# Fitting an antibody to VNG_1115H

An aspartate flanked by a proline and a second aspartate marks the acidic edge of a site on VNG_1115H, a probable S-adenosyl-L-methionine-binding protein from Halobacterium salinarum. Our binder is an antibody Fv. Every structure and outcome here comes from computational prediction of the interface, not from measurement.

Target: MYATPIGYADTRFETAADAPRQGVETPYAANVQVYESFRGGLVGLEPDDRVVVVWWADDADRDVLAVRDGDRGVFTTRSPARPNPVCITPCELLAVDAADGTLAIRGVDMAHGSPVLDLKPALD

Starting design: VH: QVQLVQSGAEVKKPGASVKVSCKAFGYTFTQYVIHWVRQAPGQGLEWVGWIYPSKGRAKYAQKFQGRVTMTRDTSISTAYMELSRLRSDDTAVYYCARADYKNGYFYFSVWGQGTMVTVSS VL: DIQMTQSPSSVSASVGDRVTIACRASQDIDKAVNWYQQRPGKAPQLLIYAADNLQSGVPSRFSGSGSGTDFTLTINSLQPEDFATYYCQQLNPDYATFGGGTKLEIK

Predicted starting complex, target first:
Amino acid sequence: MYATPIGYADTRFETAADAPRQGVETPYAANVQVYESFRGGLVGLEPDDRVVVVWWADDADRDVLAVRDGDRGVFTTRSPARPNPVCITPCELLAVDAADGTLAIRGVDMAHGSPVLDLKPALD
Amino acid sequence: QVQLVQSGAEVKKPGASVKVSCKAFGYTFTQYVIHWVRQAPGQGLEWVGWIYPSKGRAKYAQKFQGRVTMTRDTSISTAYMELSRLRSDDTAVYYCARADYKNGYFYFSVWGQGTMVTVSS
Amino acid sequence: DIQMTQSPSSVSASVGDRVTIACRASQDIDKAVNWYQQRPGKAPQLLIYAADNLQSGVPSRFSGSGSGTDFTLTINSLQPEDFATYYCQQLNPDYATFGGGTKLEIK
């Protein structure tokens, strides 16, 4: 199986460890940058939409099938340390520039340059 | 081409309400947040709040919480700000502004011409 | 809330002078500062966004600088149309805060 990224995360975090854990009222709206050939898929997105960013954790340990003390399997968790480190992050959409392929989002937890695989509307 | 046009000047008595309109031209109204800012005579700029036009969700400065309501009508690309229980110190020019976004930062690219609201007995 | 302290509150200058206006944020706001010009009786107009980006149509004699908490608007070689009031602003996704303004008057 092969997935082509539709874009990447443009954040100020060099690694996942640099990502903030507290809500801070700052100008750090992160971006999802969508590659030109996929920008037609952004039509209809509007500020205040809830979107799910599907992304790949490049630095994850992919040899993990069991979590702490061996009593649980990795698929009972959302740890990025798993055979296919596909991650899902619900975000608030703050702004859309469909022509430039830029989405301003809040609530991201991924490192700068992380491949974005897909965008979905958030389900409640 | 992109323009915000506001309703005309208003004179009100203390205790009344005022509703100011802001009509958007030249762009897709639901794609940008609208902010409201006021300026009392001889004073600086004071932020009142914002509204997301698509869903109508708004946020207000704490000073105005409970007295201000922001709404919109997307069929006519118009935002509204209503301020109730008016006091003489609500006398000000009220502006709407469109917030644009580029490279992680927001800014007010377009302002309405302003609406003077005078509150006097 | 983030507060913006602008100085000076007024400045008197001549055509051709260089003027510097300072703005300080109460906490680190990266480059989230905008500068507006307001001529008497008119709505504000954007000059500079994100600390140092000149808005389209604004003369190159205007420039901005700074990051973190300390920001500066500079006007090189003042022209008669530059006599106005200038405001800095922080703007984040949740709210805006303006500086107190700097009135630039002809000497």
């Amino acid at each position: 199986m092969y997935a082509t990224p539709i874009g990447y995360a443009d954040t100020r975090f060099e690694t996942a460890a640099d990502a903030p854990r507290q809500g801070v009222e700052t100008p750090y709206a992160a971006n999802v940058q969508v590659y030109e050939s996929f920008r037609g898929g952004l039509v209809g997105l509007e500020p205040d939409d809830r979107v799910v960013v599907v992304w790949w954790a490049d630095d994850a340990d992919r040899d993990v099938l069991a979590v702490r003390d061996g009593d649980r399997g990795v698929f009972t968790t959302r740890s990025p340390a798993r055979p296919n480190p596909v991650c899902i992050t619900p975000c608030e959409l703050l702004a859309v520039d469909a022509a430039d392929g830029t989405l301003a989002i809040r609530g991201v937890d991924m490192a700068h340059g992380s491949p974005v695989l897909d965008l979905k509307p958030a389900l409640d | 081409q992109v323009q915000l046009v506001q309703s005309g000047a208003e004179v009100k008595k203390p205790g009344a309400s005022v509703k100011v309109s802001c009509k958007a031209f030249g762009y897709t109204f639901t794609q940008y947040v609208i902010h409201w800012v006021r300026q009392a005579p001889g004073q600086g700029l004071e932020w009142v709040g914002w509204i997301y036009p698509s869903k109508g969700r708004a946020k207000y400065a704490q000073k105005f919480q409970g007295r201000v309501t922001m709404t919109r009508d997307t069929s006519i690309s118009t935002a509204y700000m209503e301020l109730s229980r008016l006091r003489s110190d609500d006398t000000a020019v009220y502006y709407c502004a469109r917030a644009d976004y580029k490279n992680g930062y927001f800014y007010f690219s377009v302002w309405g011409q302003g609406t003077m609201v005078t509150v006097s007995s | 809330d983030i507060q913006m302290t602008q100085s000076p509150s007024s400045v008197s200058a001549s055509v051709g002078d260089r003027v510097t206006i300072a703005c300080r944020a109460s906490q680190d706001i990266d480059k989230a500062v905008n500068w507006y010009q307001q001529r008497p009786g008119k709505a504000p107009q954007l000059l500079i966004y994100a600390a140092d980006n000149l808005q389209s149509g604004v003369p190159s004699r205007f420039s901005g600088s700074g990051s973190g908490t300390d920001f500066t608007l500079t006007i090189n070689s003042l022209q008669p149309e530059d006599f106005a009031t200038y405001y800095c602003q922080q703007l984040n996704p949740d709210y805006a805060t303006f500086g107190g303004g700097t009135k630039l008057e002809i000497k």

Binder residues carry H: (heavy) or L: (light) and are numbered sequentially along each chain. Target residues have no prefix. Each design modifies the incumbent, the best so far, and is compared with it.

## CDR-H3 and its neighbours

Q: Is H:G104F with L:K31Y worth synthesizing for tighter binding?

A: Likely yes: predicted binding improves, making this the incumbent. In CDR-H3, glycine only grazes Ala29 and Asn31, whereas the phenylalanine ring spreads across Asp10, Thr11, Arg12, Ala30 and Asn31. CDR-L1 position 31 makes no lasting contact either way, so the ring is the likelier contributor.

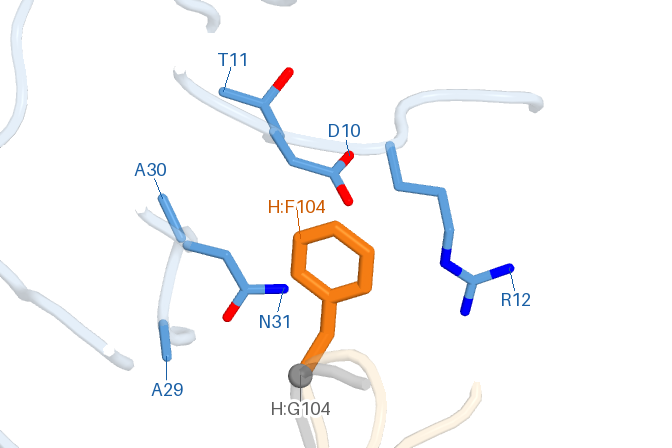
H:G104F, old side chain gray and new orange, with target Asp10, Thr11, Arg12, Ala29, Ala30 and Asn31 in blue. Dashes in these pictures mark polar contacts in a single prediction; the text counts only contacts that most of the models share.

Q: Does L:N92W damage the interface?

A: Yes, predicted binding suffers slightly, so the incumbent stays. This CDR-L3 tryptophan keeps asparagine's contact with Tyr28 and adds Thr26. However, H:Lys55 loses its hydrogen bond to the Asp48 backbone and CDR-H3 loses some packing, which may outweigh the gain.

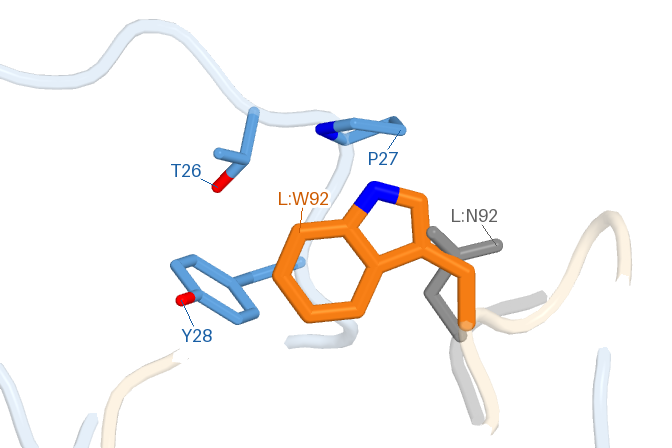
L:N92W beside Thr26, Pro27 and Tyr28.

Q: Is H:N103G with L:Y95K better, worse or equivalent?

A: A far worse binder, by prediction, and it is dropped. Neither original residue, in CDR-H3 or CDR-L3, steadily touches the target. Glycine's backbone bonds to Asn31, but the antibody shifts, losing hydrogen bonds from H:Thr30 to Glu46 and H:Gln31 to Leu45. Either replacement might disturb loop shape.

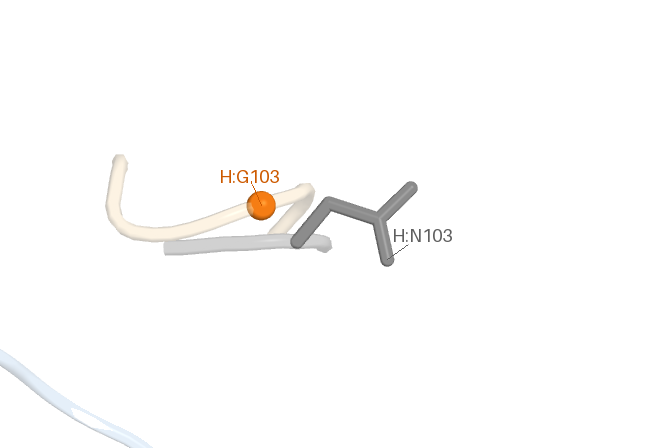
H:N103G, with no target residue near enough to draw.

Q: Does H:K55Y with H:Y101L weaken or strengthen the grip?

A: It greatly weakens the predicted grip, so neither is kept. In CDR-H2, H:Lys55 pairs with Asp49 and bonds to the Asp48 backbone. In CDR-H3, H:Tyr101 covers Ala29, Ala95 and Ala104 and hydrogen-bonds to Asn31. With that charge and that ring replaced, the antibody cannot be placed reliably.

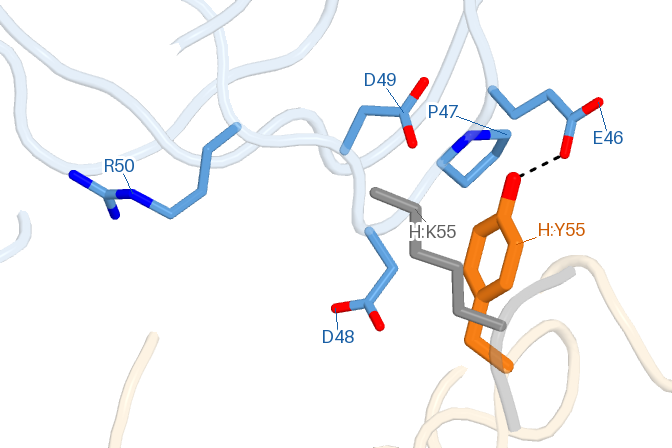
H:K55Y beside Glu46, Pro47, Asp48, Asp49 and Arg50.

Q: Would ordering H:Y101I with L:N92I give a better binder?

A: No, a far worse one is predicted, again without a dependable binding position. The incumbent stays. Both such failures replace H:Tyr101, suggesting that aliphatic side chains cannot match its flat ring and hydroxyl. Changing L:Asn92 beside Tyr28 may also contribute.

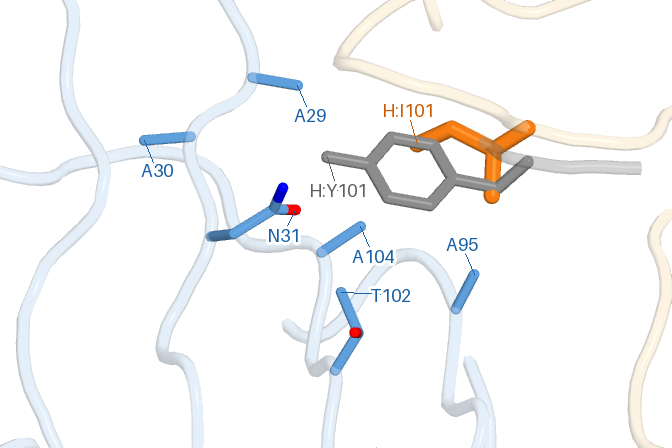
H:Y101I beside Ala29, Ala30, Asn31, Ala95, Thr102 and Ala104.

Q: Is H:K102H with H:F104G worth making for tighter binding?

A: No, it is expected to bind worse and is discarded. Neither lysine nor histidine at heavy position 102 holds the target, while restoring glycine gives up the ring's broad contact around Asp10 and Asn31. This supports the value of H:Phe104 without isolating it.

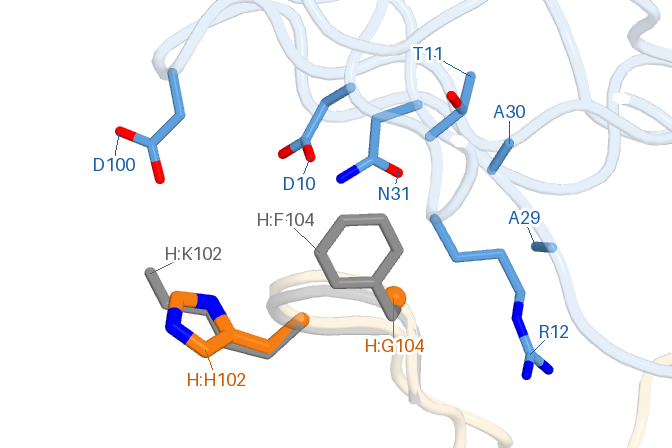
H:F104G and H:K102H with Asp10 to Arg12, Ala29 to Asn31, and Asp100.

Q: Does H:Y107T with L:V33L harm the interface?

A: No, modelled binding benefits slightly, and both join the incumbent. These CDR-H3 and CDR-L1 positions lack persistent target contacts before and after, so contacts do not explain the gain.

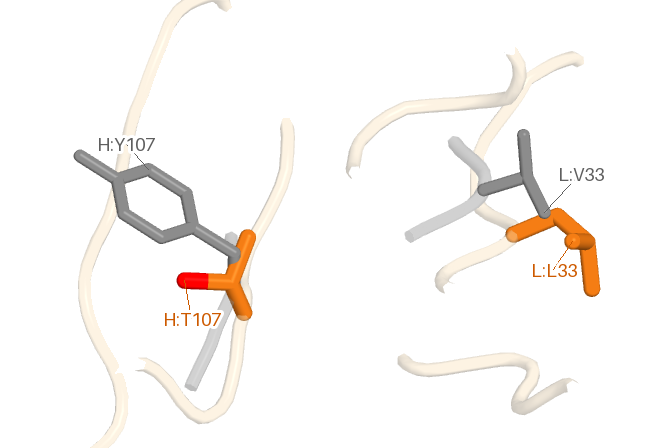
H:Y107T and L:V33L, with no target residue near enough to draw.

## CDR-H2 and the acidic edge

Q: How does H:R57G with L:P93W compare: better, worse or equivalent?

A: Worse in predicted binding, so the incumbent stands. Glycine forfeits arginine's salt bridges to Asp48 and Glu92, and H:Lys55 loses hold of Asp48. In CDR-L3, tryptophan keeps proline's Leu94 contact and trades Pro27 for Arg106. Removing positive charge from this acidic surface is a plausible cause, though the tryptophan may share responsibility.

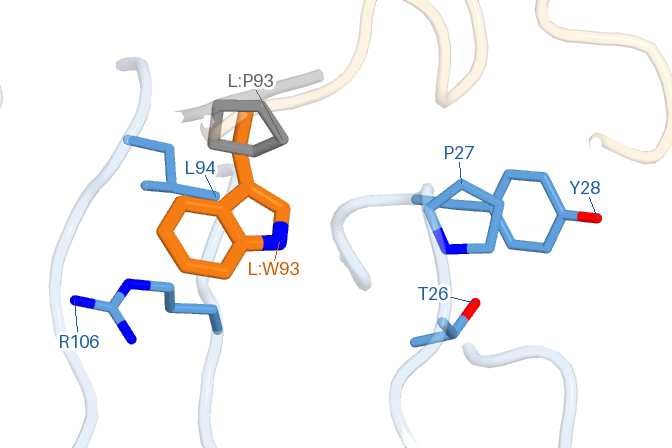
L:P93W beside Thr26, Pro27, Tyr28, Leu94 and Arg106.

Q: Does H:S54M with H:K55R loosen or tighten the grip?

A: It loosens the computed grip, and the pair is dropped. Methionine still rests against Glu46 but lacks serine's hydroxyl for bonding to the Pro47 backbone. Arginine keeps the Asp49 salt bridge while losing lysine's contacts with Asp48.

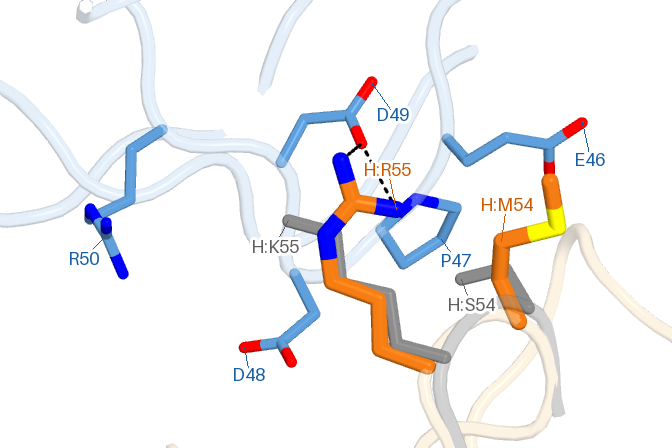
H:S54M and H:K55R beside Glu46, Pro47, Asp48, Asp49 and Arg50.

Q: Would ordering H:K55R alone give a better binder?

A: No, an equivalent one is predicted, so lysine stays. Here arginine reproduces the Asp49 salt bridge and the Asp48 contacts, backbone bond included. Either long, positive side chain seems to fit, which implicates H:S54M, alone or in combination, in the previous loss.

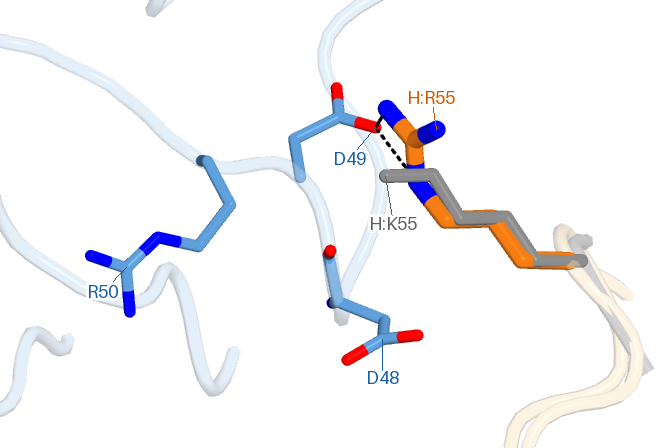
H:K55R beside Asp48, Asp49 and Arg50.

## CDR-H1 and CDR-L1

Q: Does H:Q31L with L:A32M merit synthesis for tighter binding?

A: Probably not: predicted binding looks unchanged, and neither is kept. In CDR-H1, leucine loses glutamine's bond to the Leu45 backbone and only brushes that loop. In CDR-L1, methionine adds Pro27 to alanine's Tyr28 contact, but L:Asn92 leaves Tyr28. Gains and losses may cancel.

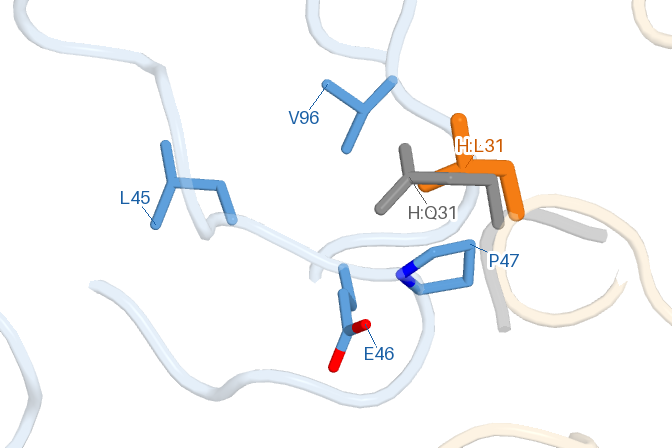
H:Q31L beside Leu45, Glu46, Pro47 and Val96.

Q: Does H:Q31M damage the interface?

A: No, predicted binding improves slightly, and methionine enters the incumbent. It also gives up the Leu45 bond, but settles against Glu46, Pro47 and Val96. Its flexible, unbranched chain apparently reaches surface that leucine only skims.

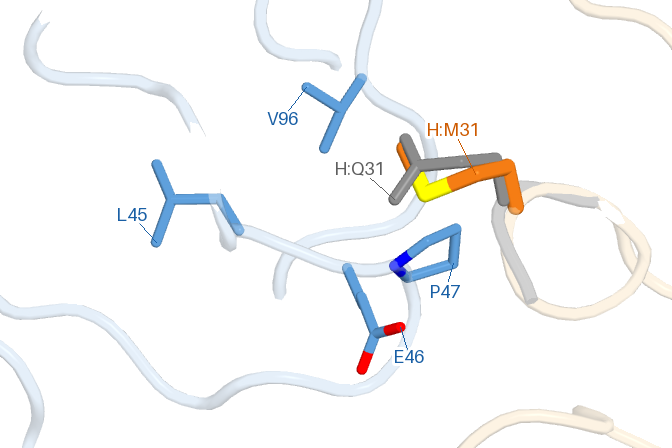
H:Q31M beside Leu45, Glu46, Pro47 and Val96.

Q: Is L:D30V a better, worse or equivalent binder?

A: Equivalent, as modelled, so aspartate stays. Valine exchanges a salt bridge with Arg12 for nonpolar contact with Phe13 and Ala19, while H:Tyr105 loses its Arg12 hydrogen bond. New packing seems to offset the polar losses.

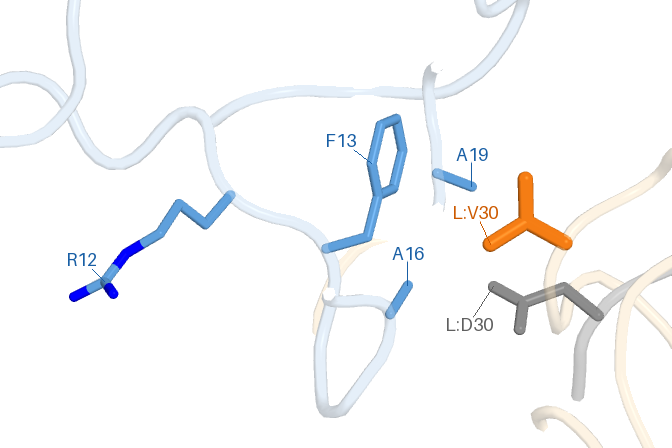
L:D30V beside Arg12, Phe13, Ala16 and Ala19.

## CDR-L3 alongside CDR-H2

Q: Does H:Y52N with L:D94Q weaken or strengthen the grip?

A: It weakens the predicted grip, and the incumbent holds. In CDR-H2, asparagine still meets Pro47 and Asp48, though it offers less surface than tyrosine. In CDR-L3, neutral glutamine loses aspartate's salt bridge to Arg106 and hardly reaches it. Either replacement could explain the decline.

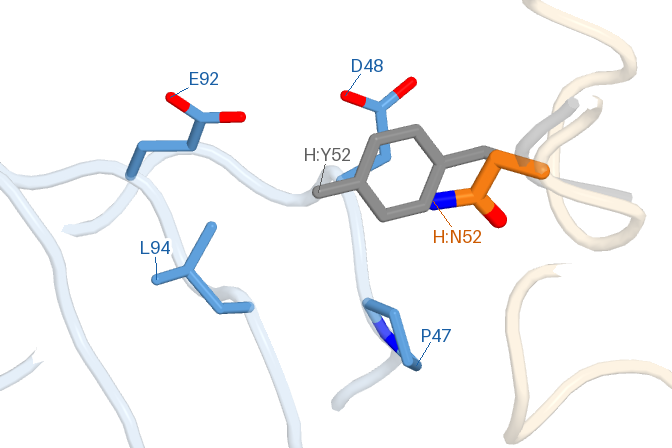
H:Y52N beside Pro47, Asp48, Glu92 and Leu94.

Q: Would ordering L:N92W on the present incumbent give a better binder?

A: No, a worse one is expected, so asparagine stays. This time tryptophan leaves Tyr28 for Glu25, Thr26 and Pro27, bonding to the Thr26 backbone. Meanwhile H:Arg57 approaches the like-charged Arg50, and packing is lost between H:Lys55 and Asp48 and between H:Phe104 and Asn31. In both settings, its bulk seems to cost heavy-chain contacts.

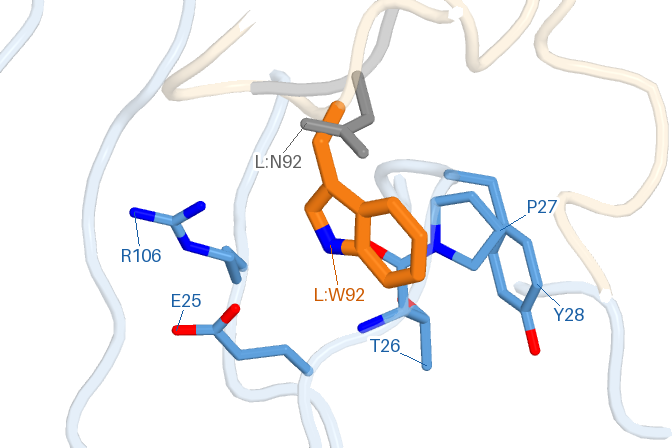
L:N92W beside Glu25, Thr26, Pro27, Tyr28 and Arg106.

## The whole interface

The best design carries H:Q31M, H:G104F, H:Y107T, L:K31Y and L:V33L. It is predicted to bind far better than the start, with moderate confidence in the modelled interface.

Final design: VH: QVQLVQSGAEVKKPGASVKVSCKAFGYTFTMYVIHWVRQAPGQGLEWVGWIYPSKGRAKYAQKFQGRVTMTRDTSISTAYMELSRLRSDDTAVYYCARADYKNFYFTFSVWGQGTMVTVSS VL: DIQMTQSPSSVSASVGDRVTIACRASQDIDYALNWYQQRPGKAPQLLIYAADNLQSGVPSRFSGSGSGTDFTLTINSLQPEDFATYYCQQLNPDYATFGGGTKLEIK

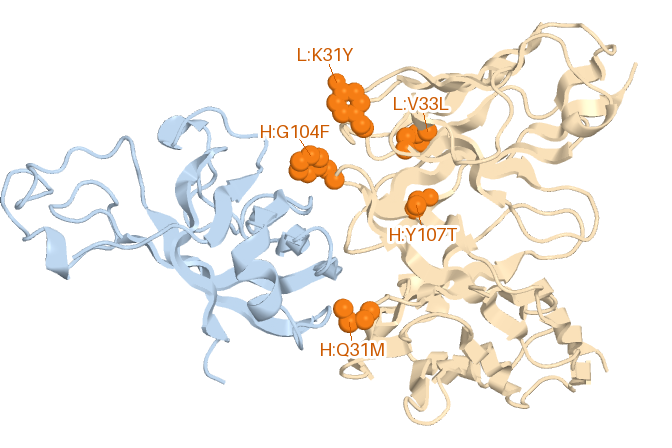
The final complex, target pale blue and binder pale orange, with side chains that differ from the start as orange spheres.

The predictions favor CDR-H3 aromatics against the target's strands: H:Tyr101 at Asn31 and nearby alanines, H:Phe104 at Asp10, Ala30 and Asn31, and H:Phe106 at Leu94 and Ala95. Along the acidic edge, they favor H:Arg57, lysine or arginine at heavy position 55, small hydroxyl side chains at H:Thr30 and H:Ser54, and packing from H:Met31 and H:Tyr52. On the light chain, they favor acidic L:Asp94 opposite Arg106 and compact L:Asn92 beside Tyr28.

They disfavor tryptophan at light position 92 and, judging from paired replacements, losing the rings of H:Tyr101 or H:Phe104, removing CDR-H2's positive charges, or enlarging H:Ser54. Even loop residues that never steadily touch the target deserve care, since replacing them can shift the whole modelled interface.